# Mutating a nanobody against an acyl carrier protein

How does a binder cover a surface that is both greasy and acidic? This site on an acyl carrier protein from Actinomycetes mixes hydrophobic side chains with carboxylates, across helices and an adjoining loop. A nanobody must bury the former without stranding the latter away from water or a partner. All structures and binding effects described here are computed, and none has been measured.

Target sequence: MRSCAGEDESLDHGGDILDTSFVDLGYDSIALLEAAAFIKREYEVALNDDDIDVQETPQVFLDKVNGVLVRQAAL

Starting nanobody: QVQLQESGGGLVQAGGSLRLSCAASGSVGIILFGGWYRQAPGKEREFVATITVGGRTAYADSVKGRFTISRDNAKNTVYLQMNSLKPEDTAVYYCAVLILLAGRSLSLAHYWGQGTQVTVSS

The two are predicted to dock like this:
Amino acid sequence: MRSCAGEDESLDHGGDILDTSFVDLGYDSIALLEAAAFIKREYEVALNDDDIDVQETPQVFLDKVNGVLVRQAAL
Amino acid sequence: QVQLQESGGGLVQAGGSLRLSCAASGSVGIILFGGWYRQAPGKEREFVATITVGGRTAYADSVKGRFTISRDNAKNTVYLQMNSLKPEDTAVYYCAVLILLAGRSLSLAHYWGQGTQVTVSS
């Protein structure tokens, strides 16, 4: 077998800097709320507006949304 | 998989214009957030402009009135129109996007471009 052991965090290899908060990337709470509303409306995701926090990173936001999607698929 | 392709940089005289493009290809559903950031030698990376899926924009004070961010959802591309360029605008410009990936289940991912040099001569 040629492949290395484990998953090398291969979901996306963009080299993204995941430690930068939305606020430091130049987004405000309204921007995040608009994006959340878009996801909820267009993809019928049960995303809670209380989960939106500009002090968090895009990675944290991604994890929250993907967590909701996994739960929703299990129902 | 998503790839970002930045283009439009180069050398321009002061007062000139450039248009940067950041095109996302691959498993792209839609760009939720797009942004441009820049880093001059010896300085920290700074925010330049952002745009949301709903078209909400924000700009750094240093570029307001001169730079315009826009997007084309059909092409999954974010643009930065830079007018009235000054030597102080010389930097490497980076595109960053938060993308809702195309696929069976929704997934979000964040990507940075490799950077494109903009040099404004006096």

Numbering runs sequentially along each chain, without an antibody numbering scheme. Every mutation is in the binder, and each step is made on the running best and compared with it.

## Step 1: I51T + V53G

In CDR2, I51 grazes target Y27 and V53 rests against target F38. Is the binder weaker or stronger with I51T + V53G?

Result: Much weaker, by prediction, and no reliable pose emerges. Glycine removes the side chain covering F38, while threonine may unsettle the loop's base. Either could be responsible, and the starting design remains the running best.

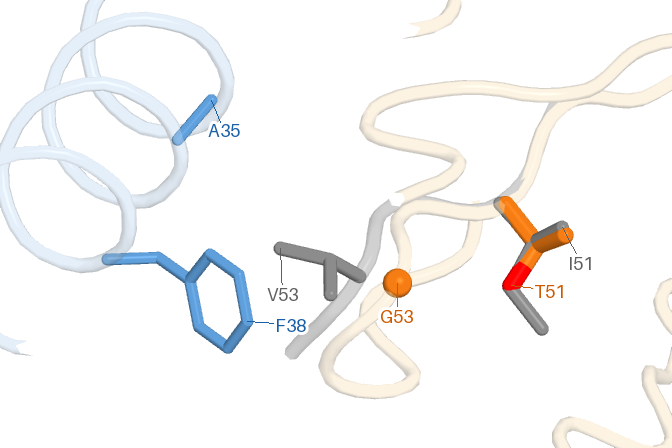
I51T + V53G laid onto the earlier pose near target A35 and F38, with old side chains gray, new ones orange and target residues blue. Dashes in these pictures mark polar contacts in a single prediction; the text counts only contacts that most of the models share.

## Step 2: F33D + Y111N

F33 in CDR1 nestles among target F22, Y27, A31, L32 and A35, while Y111 in CDR3 makes no lasting contact. Does F33D + Y111N favour or disfavour complex formation?

Result: Disfavoured in the model, which cannot place the binder with confidence. Burying aspartate among nonpolar groups is a likely cost, although Y111N may contribute. The pair is dropped.

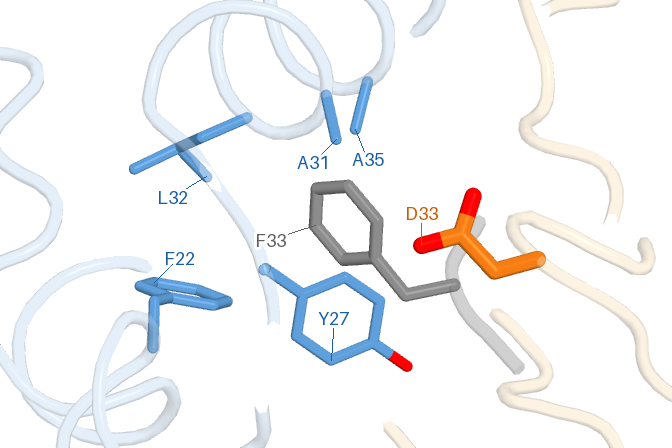
F33D beside target F22, Y27, A31, L32 and A35.

## Step 3: G35D + R56N

G35 in CDR1 only brushes target Y27. R56 in CDR2 forms a salt bridge with target D28 and lies against target I30, A31 and E34. Does G35D + R56N improve recognition?

Result: No, predicted recognition worsens. D35 hydrogen-bonds to Y27 and N56 to E34, but the salt bridge is gone. The pose shifts, pulling binder L32 off target F38 and I39. The new bonds apparently cannot repay these losses, and neither mutation is kept.

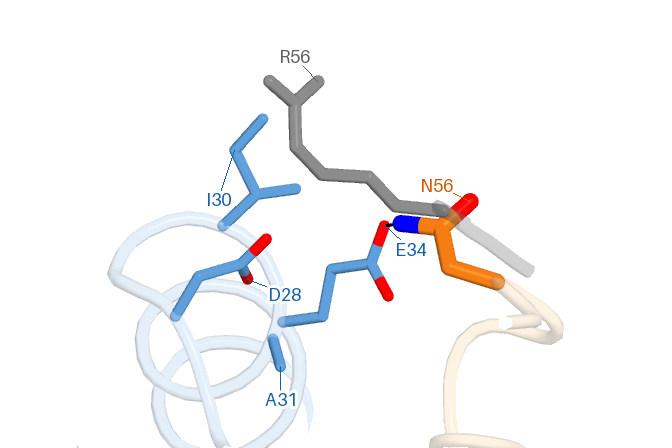
R56N with target D28, I30, A31 and E34.

## Step 4: G34Y + L108A

The backbone of G34 in CDR1 hydrogen-bonds to target Y27, and L108 in CDR3 covers target F61, L62 and V65. Should I worry that G34Y + L108A might harm binding?

Result: Yes, binding is predicted to worsen, and the pose becomes uncertain. Tyrosine may crowd the space near Y27, and alanine probably falls short of the hydrophobic patch. Both are discarded.

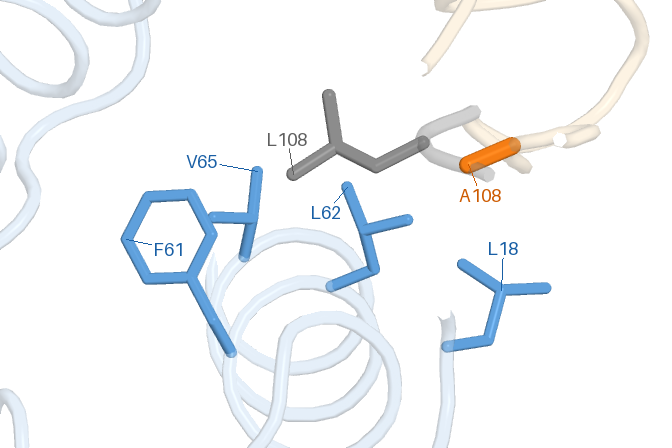
L108A facing target L18, F61, L62 and V65.

## Step 5: G35D

This step revisits G35, at the edge of target Y27, with R56 left intact. Weaker or stronger: the binder with G35D alone?

Result: Weaker, as modelled, with no dependable pose. Aspartate is thus unfavourable by itself, perhaps because its charge is poorly solvated here. Why a pose survived when R56N accompanied it is unclear. Glycine stays.

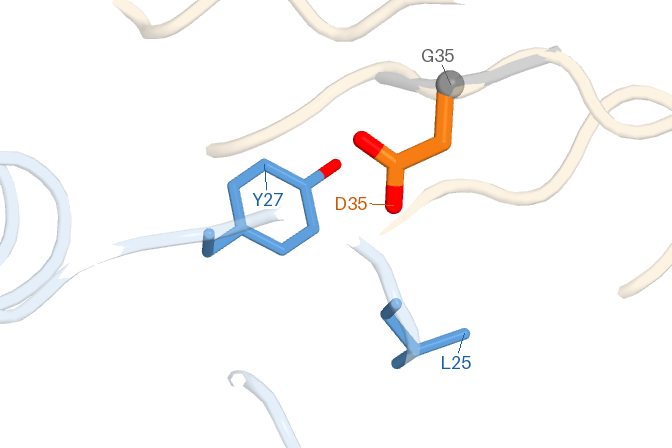
G35D superimposed on the earlier pose, near target L25 and Y27.

## Step 6: G34A + L106G

G34 meets target Y27 through a backbone hydrogen bond, while L106 in CDR3 leans on target Y43 and L69. Is complex formation favoured or disfavoured by G34A + L106G?

Result: Favoured, according to the prediction, and this becomes the running best. A34 keeps the hydrogen bond, and G106 hardly reaches the leucine's old partners. Elsewhere in CDR3, L100 gains target F38, L108 gains target I39, and the G103 backbone bonds to Y43. Glycine may let the loop settle closer, or alanine may steady CDR1; their shares cannot be separated.

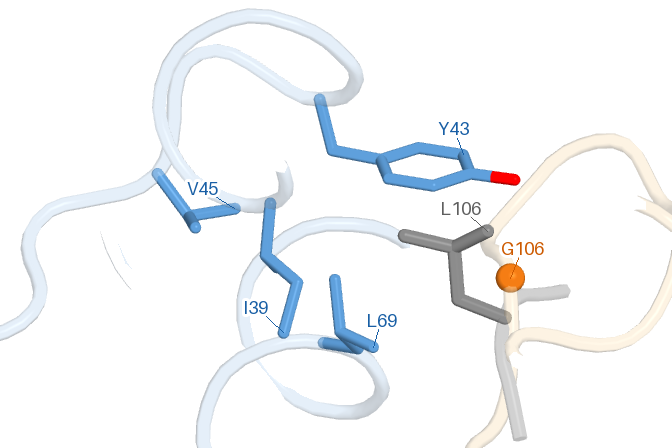
L106G near target I39, Y43, V45 and L69.

## Step 7: L100A + L108V

L100 now touches target F38 and Y43. L108 spans target I39, F61, L62 and V65, with a backbone hydrogen bond to target N66. Does L100A + L108V confer better recognition?

Result: No, computed recognition worsens sharply, leaving no trustworthy pose. Both replacements are nonpolar but shorter, which suggests that CDR3 needs reach as well as hydrophobicity. Both leucines remain.

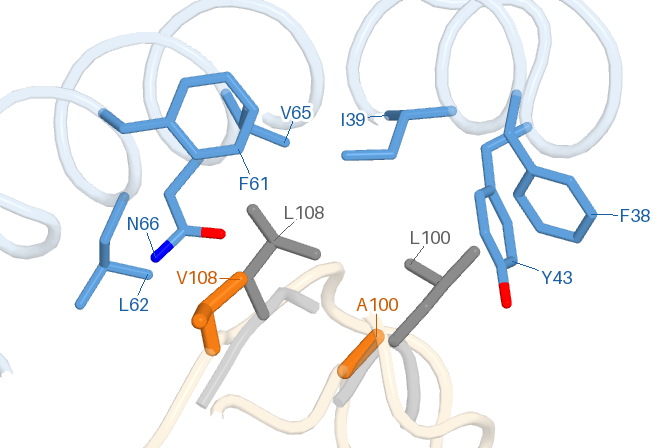
L100A + L108V against target F38, I39, Y43, F61, L62, V65 and N66.

## Step 8: G54D

G54 in CDR2 makes a backbone hydrogen bond to target E34. I'm worried G54D might wreck binding. Should I be?

Result: Yes, binding is predicted to be far worse, and the binder has no clear placement. Repulsion between the new carboxylate and E34 is the simplest explanation. The mutation is set aside.

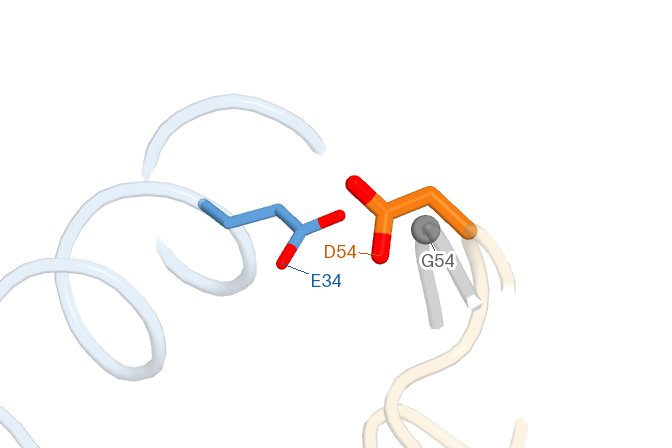
G54D overlaid on the earlier pose beside target E34.

## Step 9: I51M + H110L

I51 skims target Y27, and H110 in CDR3 sits against target P58. Does I51M + H110L make a weaker or stronger binder?

Result: A much weaker one is predicted. M51 still only skims Y27, and L110 trades P58 for target L18. Such modest changes do not explain so large a drop, though methionine could disturb the nanobody's own packing. The running best is unchanged.

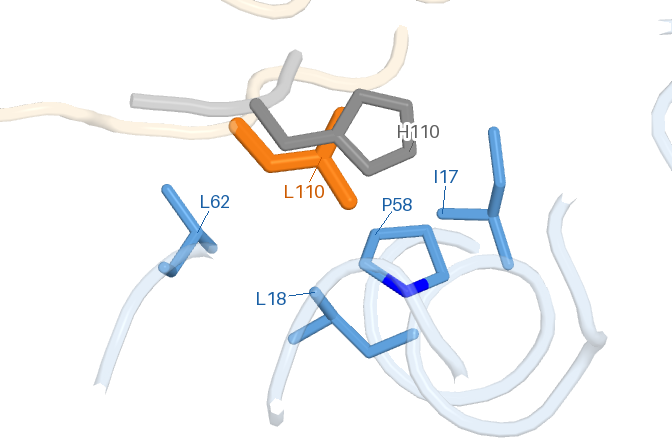
H110L among target I17, L18, P58 and L62.

## Step 10: F33L + G54L

F33 contacts target F22, Y27, A31, L32 and A35, and the G54 backbone bonds to target E34. Does F33L + G54L favour or disfavour the complex?

Result: Favoured in the calculation, so both mutations join the running best. L33 retains F22, Y27 and A31 but gives up the other two. L54 packs against E34 in place of the backbone bond, and binder T52 also gains contact with E34. Leucine may cover the glutamate's carbon chain without the repulsion expected of aspartate, but neither mutation is tested alone.

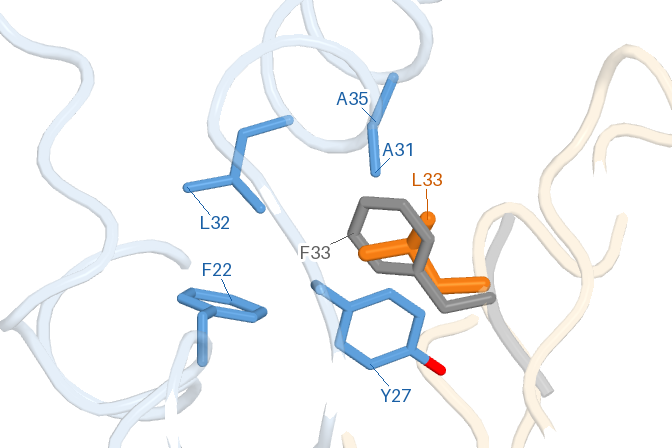
F33L with target F22, Y27, A31, L32 and A35.

## Step 11: L98R + S107H

In CDR3, L98 rests on target F61, while S107 lightly touches target N66 and L69. Is recognition improved by L98R + S107H?

Result: No, it is predicted to deteriorate greatly, and no convincing pose is found. Arginine probably brings charge into a nonpolar contact, with histidine's bulk a possible further burden. Neither is carried forward.

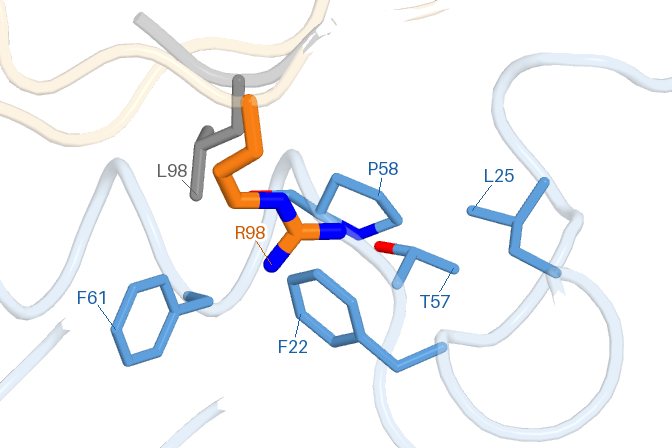
L98R placed on the earlier pose, near target F22, L25, P58 and F61.

## Step 12: L32V

Binder L32 in CDR1 lies against target A35, F38 and I39. Is L32V a reason to worry about binding?

Result: Yes, modelled binding worsens. V32 keeps A35 and I39 but loses F38, and binder R56 loses a salt bridge to target E34. The shorter side chain seems unable to span this stretch of helix, so leucine stays.

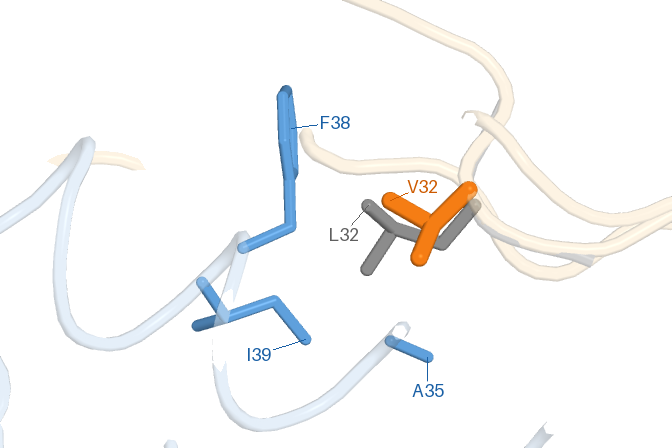
L32V facing target A35, F38 and I39.

## Step 13: H110F

H110 packs against just P58 on the target. Weaker or stronger: the binder with H110F?

Result: Stronger, by prediction, giving a new running best. F110 holds P58 and adds target I17 and L18, although framework W112 loses contact with target L25. As the only mutation, it earns the credit. A larger, less polar ring probably covers this hydrophobic patch more completely.

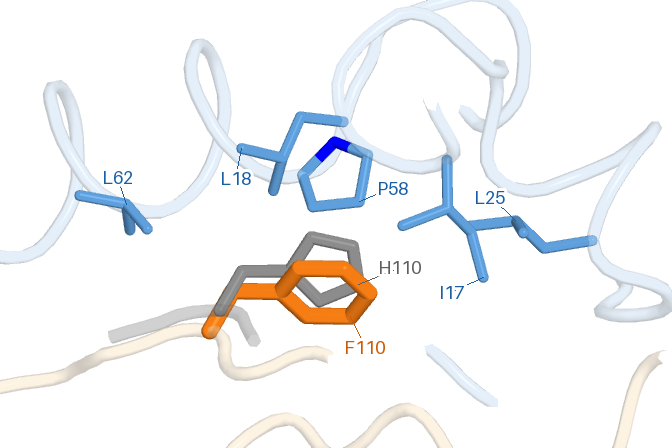
H110F among target I17, L18, L25, P58 and L62.

## Step 14: L33V + L98Y

Binder L33 touches target F22, Y27 and A31, and L98 touches target F61. Is complex formation favoured or disfavoured by L33V + L98Y?

Result: Strongly disfavoured in the model, with the pose left unresolved. Valine may be too short for its pocket, and tyrosine too bulky or polar beside F61. The pair is rejected.

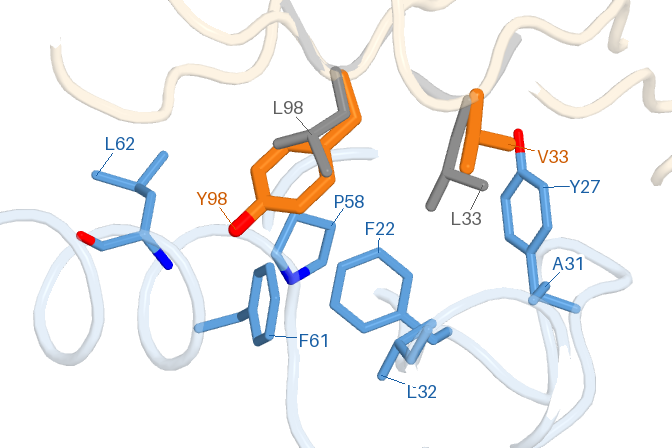
L33V + L98Y laid over the earlier pose, with target F22, Y27, A31 and F61.

## Step 15: R104P + L108E

R104 in CDR3 grazes target Y43. L108 packs against target I39, F61, L62 and V65, and its backbone bonds to target N66. Does R104P + L108E improve recognition?

Result: No, predicted recognition is far worse, and no pose is credible. Glutamate would bury a charge in a hydrophobic patch, while proline could distort the loop. The running best stands.

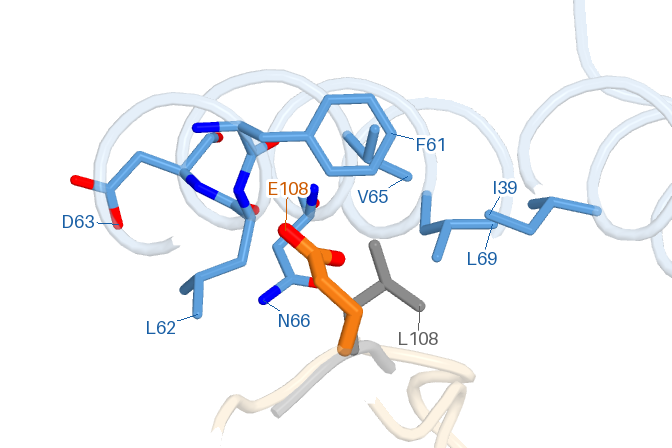
L108E superimposed on the earlier pose, near target I39, F61, L62, V65 and N66.

## Step 16: A34F + G35W

Binder A34 and G35 both make backbone hydrogen bonds to target Y27. Should I worry about binding with A34F + G35W?

Result: Yes, it is expected to worsen greatly. F34 keeps its bond, and W35 packs against target L25 and Y27. However, binder Y37 and T50 lose their hydrogen bonds to the backbone of target L25 and G26. The added bulk probably wedges this loop away, and the small residues are retained.

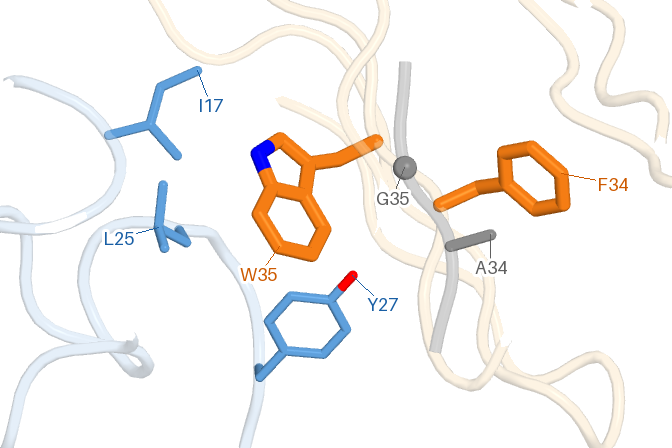
A34F + G35W beside target I17, L25 and Y27.

## Step 17: L32I

Binder L32 bridges target A35, F38 and I39. Is the binder weaker or stronger with its isomer, L32I?

Result: Weaker, in the computed complex. I32 keeps A35 and F38 but loses I39, the pose shifts, and binder G35 loses its bond to target Y27. Isoleucine, like valine, branches next to the backbone, so shape appears to matter as well as size. Leucine is kept.

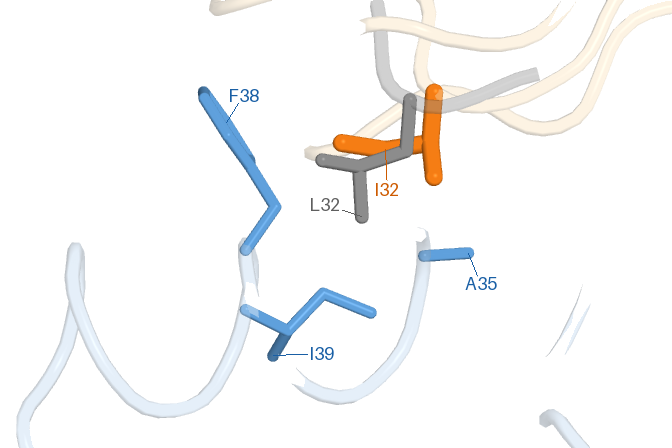
L32I against target A35, F38 and I39.

## Step 18: V53S + F110V

V53 contacts target E34 and F38, and F110 covers target I17, L18 and P58. Does V53S + F110V favour or disfavour complex formation?

Result: Disfavoured, as predicted by the model. S53 leaves F38 and scarcely reaches E34. V110 touches target L18 and L62 but gives up I17 and P58. Lost nonpolar coverage at either position could account for this, and neither mutation is adopted.

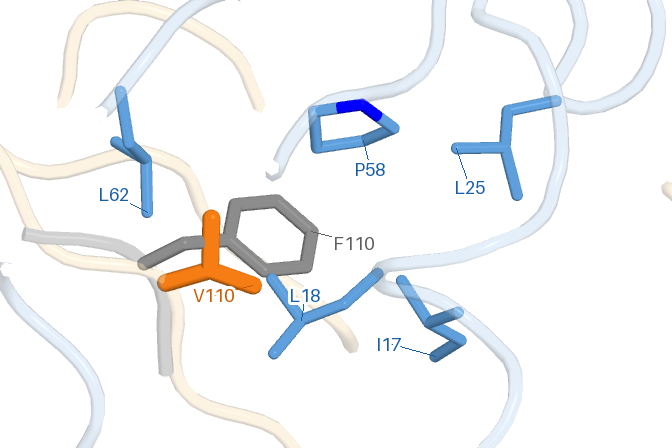
F110V among target I17, L18, L25, P58 and L62.

## The overall best design

The best design, reached at step 13, carries F33L + G34A + G54L + L106G + H110F. It is predicted to bind far better than the start, with a confidently modelled interface.

Final nanobody: QVQLQESGGGLVQAGGSLRLSCAASGSVGIILLAGWYRQAPGKEREFVATITVLGRTAYADSVKGRFTISRDNAKNTVYLQMNSLKPEDTAVYYCAVLILLAGRSGSLAFYWGQGTQVTVSS

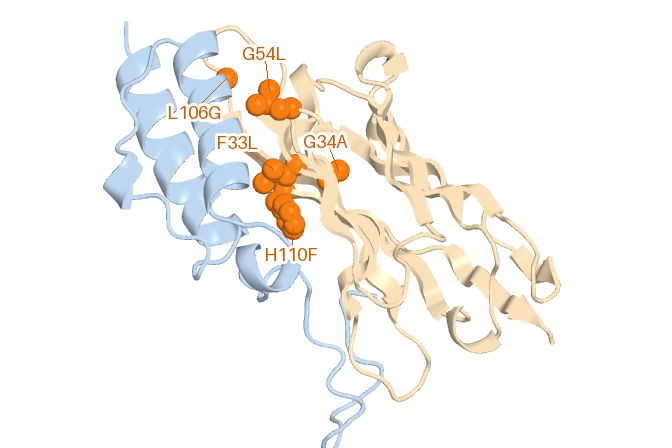
The final complex, with the target pale blue, the binder pale orange and side chains that differ from the start as orange spheres.

## What does this target want from a binder?

The predictions favour well-fitted hydrophobic side chains. Binder L32 spans target A35, F38 and I39 better than valine or isoleucine does, and F110 covers target I17, L18 and P58 better than histidine. Leucines at binder positions 33, 98, 100 and 108 carry much of the remaining packing, on target F22, Y27, F38, Y43 and F61, though their importance is inferred from paired mutations. More contact at one position is not always preferred, since the best design has glycine at 106.

Near the target's L25 to Y27 loop, the models favour small residues at binder positions 34 and 35, which appear to leave room for hydrogen bonds from their backbone and from binder Y37 and T50. At the acidic edge, binder R56 pairs with target D28 and E34, while V53 and L54 supply nonpolar cover.

The predictions argue against aspartate at binder positions 35 and 54. Less directly, they also warn against charges in the hydrophobic patches, shortening the packing leucines at 33, 100 and 108, and crowding large rings against target Y27 from positions 34 and 35.